Designing a minibinder against 2,5-didehydrogluconate reductase

How can a small helical protein hold a surface where greasy side chains, exposed backbone and charges of both signs lie close together? That is the problem posed by this site on 2,5-didehydrogluconate reductase from Actinomycetota, where reaching for an acidic residue can also mean approaching an arginine.

Target sequence: MMDIPPLGLGTWPLTGPDATRAVLSGIEAGYRLVDTATIYDNEDAVGVALAECGLPREELFVTTKLRGSDHVSGDIRGAVERSLKNLGLDRLDLFLIHWPLPRHDRYVAAFEAMLACRDAGLVRYVGVSNFLETHLRRVVTETGEAPAVNQIQMDPSLARLPVRRANDELGVLTQSWSPLGRGDVLGASVVTDIARRLDHTPAQVVLAWHFAHSVVPVARSANPARQAENLAALDVRLTAADVDALNRLDRGESAARDVETEEHY

Starting binder, 75 residues: MTPEEIERIYDVLVVDFEPAIRQGRPLNPAAFRQRALFLATVYRWRRERHGEEPPPLPDDEAIERLRQRVLEAFR

A model of the two together, with the target as the first chain:
Amino acid sequence: MMDIPPLGLGTWPLTGPDATRAVLSGIEAGYRLVDTATIYDNEDAVGVALAECGLPREELFVTTKLRGSDHVSGDIRGAVERSLKNLGLDRLDLFLIHWPLPRHDRYVAAFEAMLACRDAGLVRYVGVSNFLETHLRRVVTETGEAPAVNQIQMDPSLARLPVRRANDELGVLTQSWSPLGRGDVLGASVVTDIARRLDHTPAQVVLAWHFAHSVVPVARSANPARQAENLAALDVRLTAADVDALNRLDRGESAARDVETEEHY
Amino acid sequence: MTPEEIERIYDVLVVDFEPAIRQGRPLNPAAFRQRALFLATVYRWRRERHGEEPPPLPDDEAIERLRQRVLEAFR
Repeated sequence: MMDIPPLGLGTWPLTGPDATRAVLSGIEAGYRLVDTATIYDNEDAVGVALAECGLPREELFVTTKLRGSDHVSGDIRGAVERSLKNLGLDRLDLFLIHWPLPRHDRYVAAFEAMLACRDAGLVRYVGVSNFLETHLRRVVTETGEAPAVNQIQMDPSLARLPVRRANDELGVLTQSWSPLGRGDVLGASVVTDIARRLDHTPAQVVLAWHFAHSVVPVARSANPARQAENLAALDVRLTAADVDALNRLDRGESAARDVETEEHY
Repeated sequence: MTPEEIERIYDVLVVDFEPAIRQGRPLNPAAFRQRALFLATVYRWRRERHGEEPPPLPDDEAIERLRQRVLEAFR
């Protein structure tokens, strides 16, 4: 886990040749973490890109996610094997429970079955997505293991302090989805002022804010110029004052999806 | 890593762990290690982007030295 790429290439909502092209151009730009999910219906197209990119398998970090229907049915091993077949891989780097689905009360059993898949050599790391503190602590208490990763909705206006604190306390790496928000964060004056001062883009400033918090953002883009721009966020050097100013954009948890009730299958 | 890069990582780690230390919570060694390695990974990737040879990640002894320095910052 310790040498995970610091920026991921998200693949939602691309399918077919568009997904293949986007992943190939991302790898060419320097991305090494490719993030997909069973529910995206693009694992086969991602797999084509992985086979064609010309890099050794060990240089790539491939993430996919257990969809809600397989989570609830309990067919965890079958879900992993189908993802491996679709991707053309012998082993995943990271497999995530996509949503906790607390109403069904199966996420502990799903996590245990995923640990068994790891022990069988099908997955290197087992993690979760959209888990809150109560879900995380129950997994740790009942299984004796912490997830390697918790991938959560996060941007400067939705900094997720309670769940990030829980992740940190449990040794769980935070990954962020929708790391650039829905557009209004990029236009905020604090973001544009810092970007202008540092001669960087607003997107680069926001991605660097994730890095400053030791969070791995998963950014979606099919555009090669945007992919390169996002990766160049690694060059941004925010001061402590810059990070403090960006932190003040946080509006608290009300903008987050309600993962206690949100269901996807 | 250069001494300058190590100092930048130290500065970030102080900010990251200040709330827990000020509240008297234990500084979890695993959580600290994960954050230190993440920051070091960013510097490795930055070097590669500029055509430079990436340094090895810090070993456990180096990480523990950083952890003790962070704790001392709030003594």

All structures and binding effects here are computed estimates that experiments would have to confirm. Each mutant is made from the running best and compared with it. Mutations are always in the binder.

1. Evaluate R46K: better binder, worse binder, or equivalent? Prediction: Worse binder. In helix 2, R46 hydrogen-bonds to the backbone of target L234. Lysine loses that bond yet remains near the like charge of target R237, so it may keep arginine's cost without its benefit. Binder R35 also trades its salt bridge with target D168 for new hydrogen bonds. The starting design stays the running best.

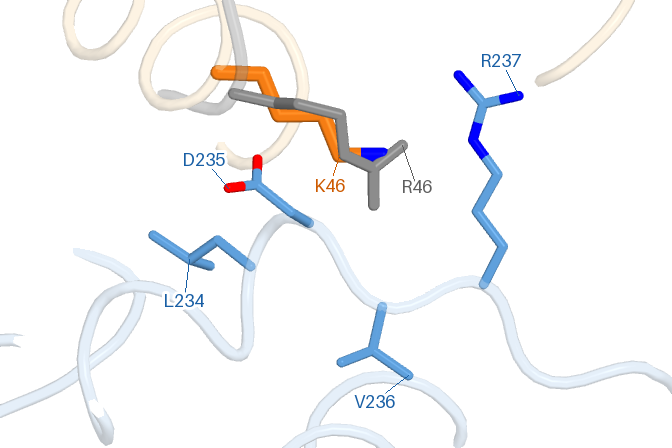
R46K beside target L234 and R237, with the old side chain gray, the new one orange and target residues blue. Only one of the repeated predictions is pictured each time, with dashes for its possible hydrogen bonds; a bond that most other predictions lack is treated as absent in the text.

2. Does the R33Q variant show enhanced affinity over the running best? Prediction: No, comparable. Neither side chain at this helix 2 position touches the target consistently, which probably explains why removing the charge matters little. The mutation is not kept.

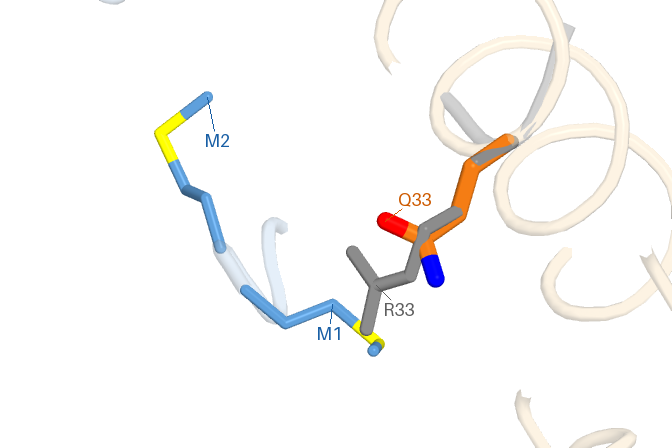
R33Q with target M1 and M2.

3. Compare the R46V variant with the running best: which binds the target more tightly? Prediction: Neither; they look equivalent. Valine gives up the backbone hydrogen bond but rests against target L234 and, unlike lysine, brings no positive charge near R237. These effects may cancel, although contacts elsewhere change too. The starting design stays.

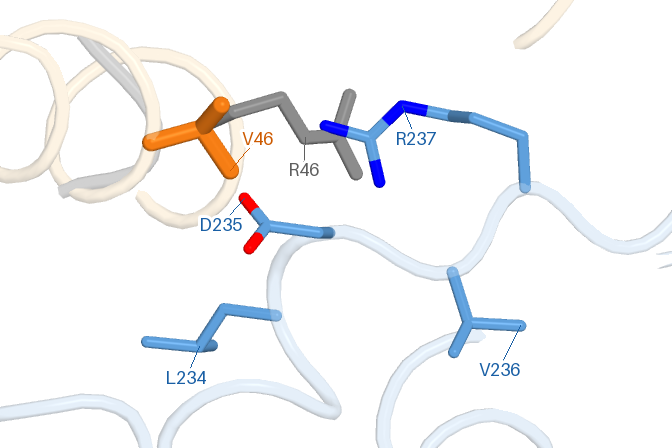
R46V beside target residues L234 to R237.

4. What happens to binding when the binder carries R25H and N28E? Prediction: Binding probably improves. In the binder's loop, R25 pairs with target E169 but sits near target R165. Histidine, usually uncharged, forgoes the salt bridge and lies against R165, while E28 loses the hydrogen bond from N28 to the E169 backbone. Binder V12 now meets target A212, and V15 meets A240 and D244. Less repulsion and better packing may explain the gain, which belongs to the pair. This mutant becomes the running best.

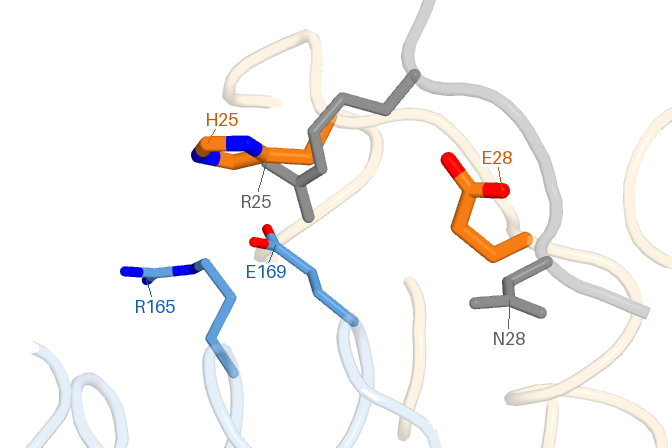
R25H and N28E with target R165 and E169.

5. Is A20R likely to be harmful to binding? Prediction: Yes, likely harmful. Alanine in helix 1 makes no lasting contact, whereas arginine forms a salt bridge with target D168. However, binder V12 and V15 lose their new contacts, and in this setting that may outweigh the added ion pair. The mutant is set aside.

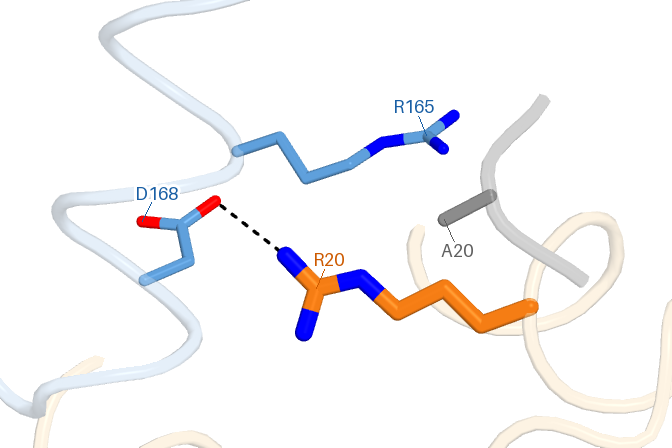
A20R near target R165 and D168.

6. Evaluate L39Y with R49A: better binder, worse binder, or equivalent? Prediction: Much worse binder. In helix 2, L39 sits against target A212, while R49 lies along A232 and L234 and pairs with D235. The mutant cannot be placed reliably on the target, so its contacts are unknown. Crowding by tyrosine or loss of the arginine could be responsible. Neither mutation is kept.

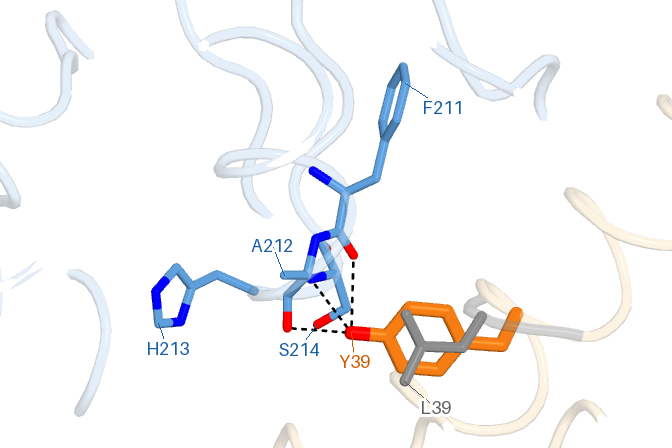
L39Y beside target residues F211 to S214.

7. Does the variant with D16E and L39I show enhanced affinity over the running best? Prediction: No, diminished. D16 in helix 1 makes a salt bridge with target R164 and a hydrogen bond to H213. The longer glutamate loses both and approaches the like charge of D168. Isoleucine leaves A212 and only grazes S214, and binder V12 and V15 disengage. Even conservative changes seem to disturb the fit, though their shares cannot be separated. Both are dropped.

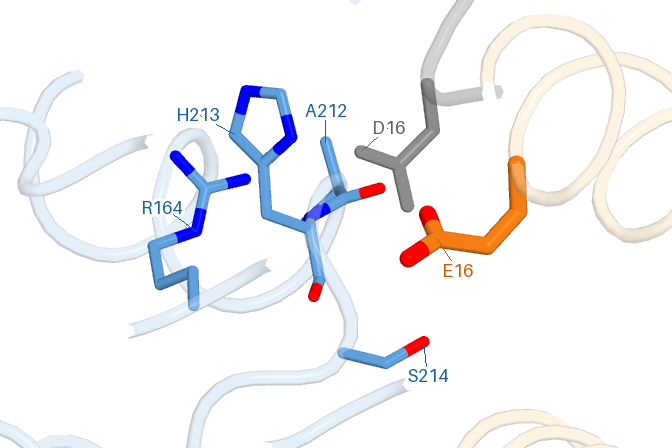
D16E near target R164 and H213.

8. Compare the variant carrying R8E and A20R with the running best: which binds more tightly? Prediction: The variant. In helix 1, E8 replaces a like-charge encounter with target R237 by a salt bridge. R20 again pairs with target D168, now without displacing binder V12 and V15. Since A20R alone is unfavorable, the charge reversal appears to make the difference, though it is never tested without R20. Both mutations enter the running best.

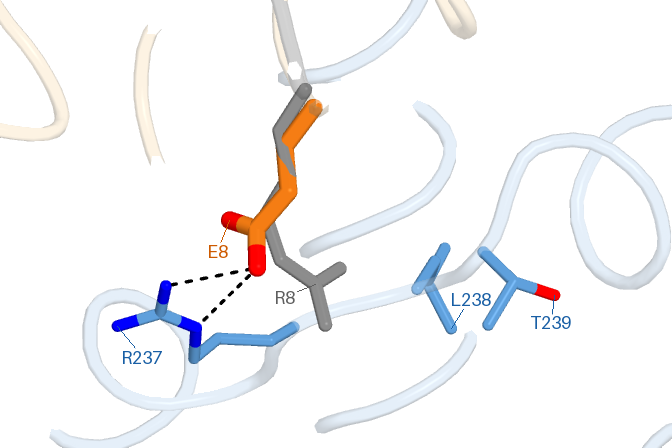
R8E beside target R237, L238 and T239.

9. What happens to binding when the binder carries R20H and L39D? Prediction: Binding probably deteriorates sharply. Histidine loses the salt bridge with target D168. Aspartate abandons A212 and merely brushes F211 and S214, plausibly because a charged group is costly to bury there. The binder settles in a different position, and its V12 and V15 lose contacts. The running best stands.

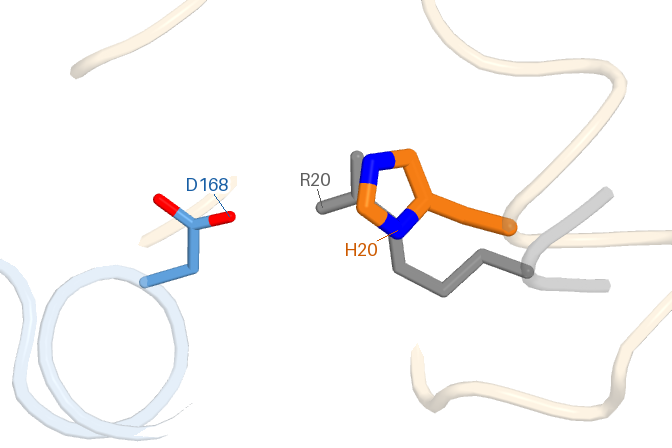
R20H near target D168, with the earlier binder superimposed on the new pose.

10. Are E5R and L39D together likely to be harmful to binding? Prediction: Yes, likely very harmful. E5 in helix 1 only skims target R237, and R5 finds no stable partner. D39 again leaves target A212, with the same losses at binder V12 and V15. The repeated pattern points toward L39D, although it is never tested alone. Neither mutation is kept.

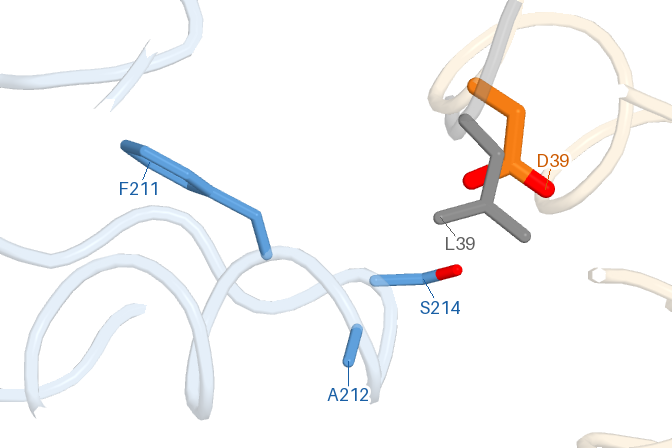
L39D beside target F211, A212 and S214.

11. Evaluate R35K: better binder, worse binder, or equivalent? Prediction: Better binder. Lysine in helix 2 preserves the salt bridge with target D168 and the hydrogen bonds with H213 and S214. It also nestles against D168 and no longer has target R164 as a close neighbor. Its smaller charged group probably reaches the acid with less repulsion. R35K joins the running best.

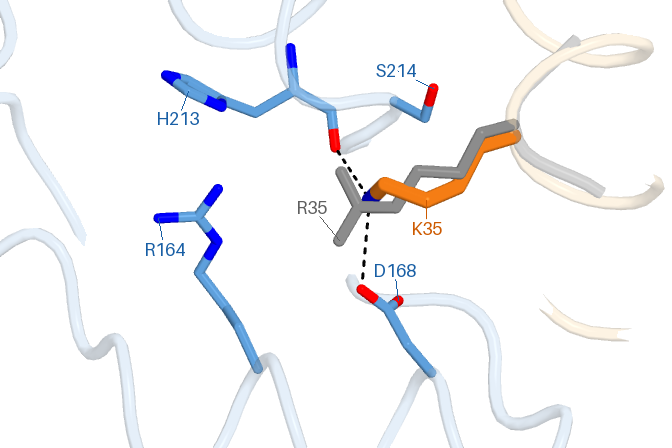
R35K among target R164, D168, H213 and S214.

12. Does the variant with D11I and R46I show enhanced affinity over the running best? Prediction: No, greatly diminished. I11 in helix 1 turns a glancing contact with target A240 into a fuller one. I46 touches L234 but forfeits the hydrogen bonds that R46 now makes to the backbones of L234 and V236. Binder V42 also leaves target F211. Because valine is tolerated at position 46 in the starting design, the lost bonds may not be the whole explanation. The pair is discarded.

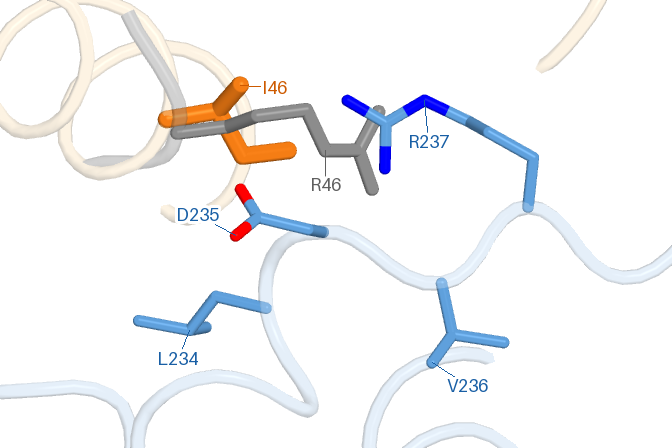
R46I beside target L234, D235, V236 and R237.

13. Compare the F38Y variant with the running best: which binds more tightly? Prediction: Neither; they look equivalent. F38 in helix 2 lies among target P6, F211, S214, V215 and V216. Tyrosine adds a hydrogen bond to the P6 backbone but loses touch with F211 and V215, apparently an even trade. Phenylalanine stays.

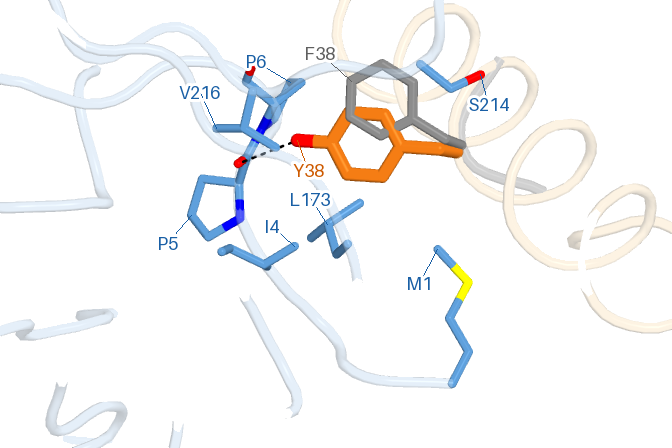
F38Y among target P6, S214 and V216.

14. What happens to binding when the binder carries K35L and R46Y? Prediction: Binding probably deteriorates severely. Leucine cannot supply the salt bridge from K35 to target D168, and tyrosine is unlikely to reproduce the hydrogen bonds from R46 to the L234 and V236 backbones. No dependable arrangement of the complex emerges, so these explanations remain conjecture. Both mutations are dropped.

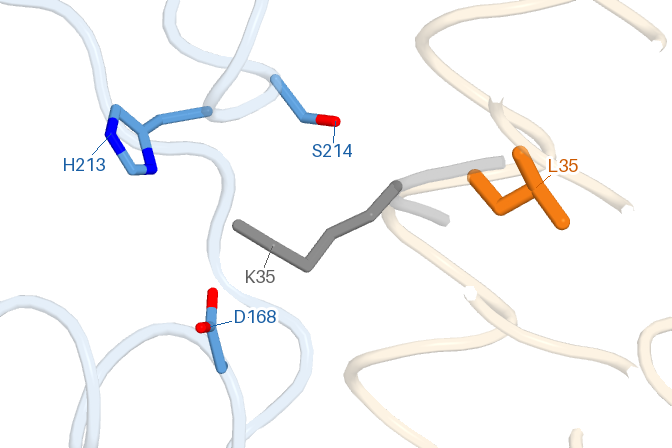
K35L near target D168, H213 and S214.

15. Are D16W and R49W together likely to be harmful to binding? Prediction: Yes, likely very harmful. W16 leans on target D168 and H213, and W49 on L231, A232 and D235. The salt bridges with R164 and D235 disappear, as does the hydrogen bond to H213. Aromatic bulk seems a poor substitute for these polar pairings. The running best is unchanged.

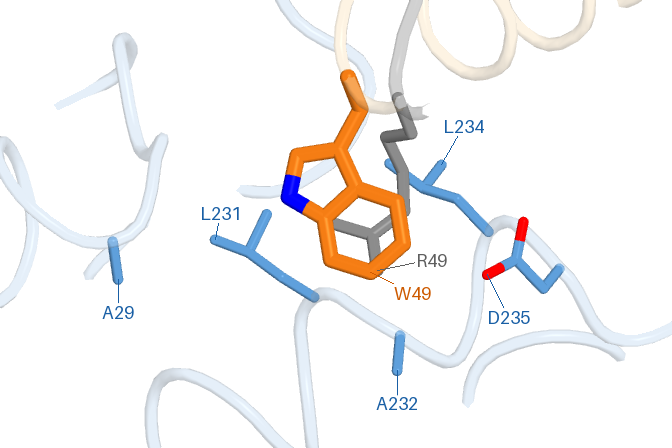
R49W beside target L231, A232, L234 and D235.

16. Evaluate A31W: better binder, worse binder, or equivalent? Prediction: Worse binder. Both side chains touch target D168 from helix 2, so the large ring gains no new partner. Binder H25 loses contact with target R165 while binder R20 moves near that like charge, suggesting that tryptophan crowds its neighbors. Alanine stays.

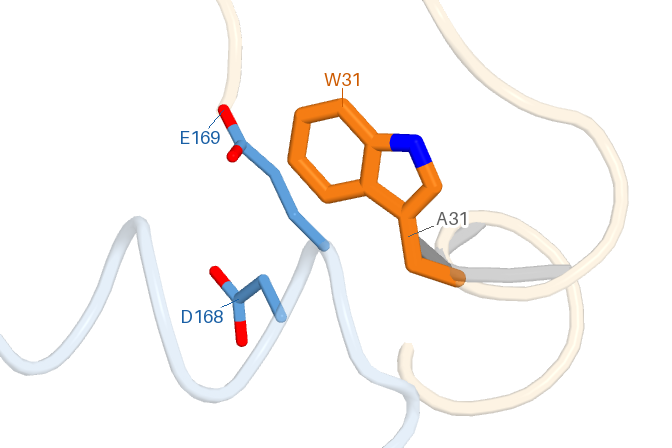
A31W beside target D168 and E169.

17. Does the variant with R20V and R46L show enhanced affinity over the running best? Prediction: No, greatly diminished. Valine loses the salt bridge with target D168 and scarcely reaches R165. Leucine still touches D235 but cannot hydrogen-bond to the nearby backbone, and binder V42 parts from target F211. Either mutation could contribute, and neither is kept.

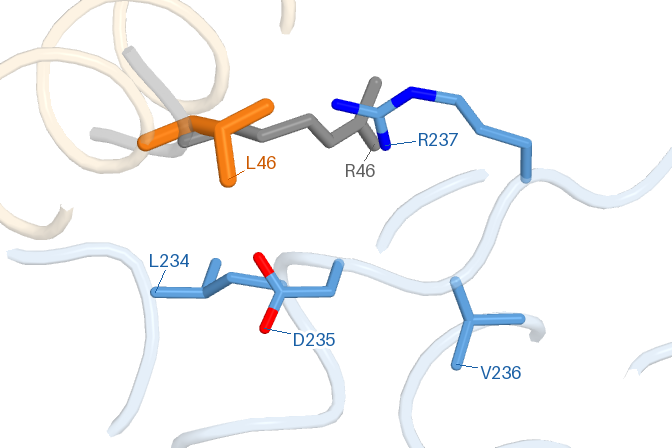
R46L beside target residues L234 to R237.

18. Compare the variant carrying K35R and W45F with the running best: which binds more tightly? Prediction: The running best, by a wide margin. R35 restores the like-charge encounter with target R164. In helix 2, W45 spans target P5, P6, R32 and L234, whereas phenylalanine reaches only the prolines. The drop looks greater than undoing R35K would explain, so the smaller ring probably costs something too. Both mutations are rejected.

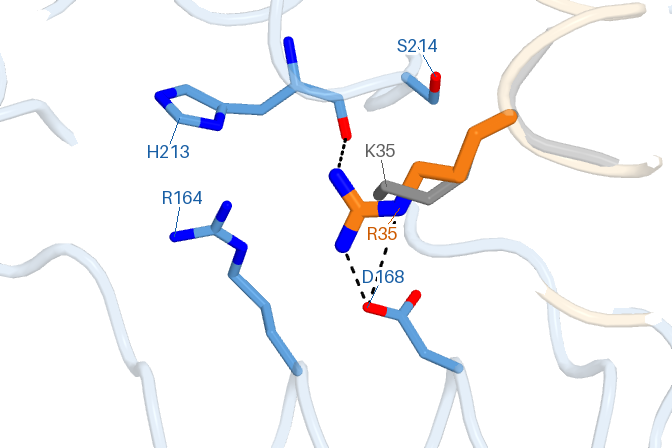
K35R among target R164, D168, H213 and S214.

The overall best is mutant 11, which carries R8E, A20R, R25H, N28E and R35K and is predicted to bind far better than the starting design.

Final sequence: MTPEEIEEIYDVLVVDFEPRIRQGHPLEPAAFRQKALFLATVYRWRRERHGEEPPPLPDDEAIERLRQRVLEAFR

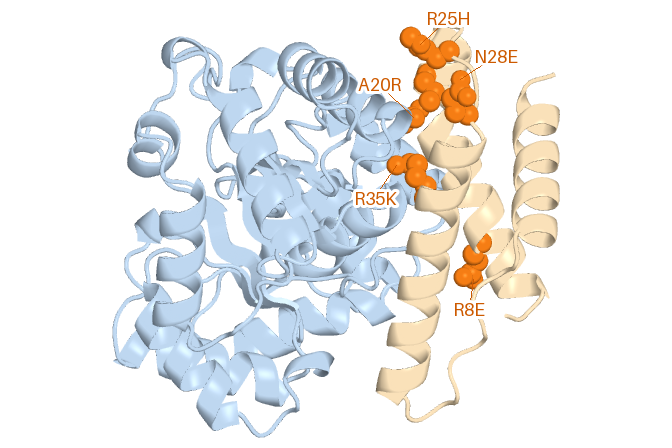
The final complex, with the target pale blue, the binder pale orange and the side chains that differ from the start as orange spheres.

What does this target want from a binder? The predictions favor a nonpolar center: phenylalanine or tyrosine at binder position 38 and tryptophan at 45 around target P6, leucine at 39 against A212, and valines at 12, 15 and 42. The evidence for the valines comes from their contacts, since none is mutated.

Around that center, the predictions favor carefully placed charges: binder E8 for target R237, D16 for R164, K35 for D168 and R49 for D235. R20 appears in an improved design only alongside E8, and the loop does better with H25 and E28 together. Arginine at 46 suits the exposed target backbone, though valine matches it in the starting design.

The predictions argue against lysine at 46, bulk at 31, mutants that replace L39, and exchanging salt bridges for large hydrophobic groups. A positive charge near a target arginine deserves scrutiny, and a new contact may not pay if it pulls helix 1 out of place.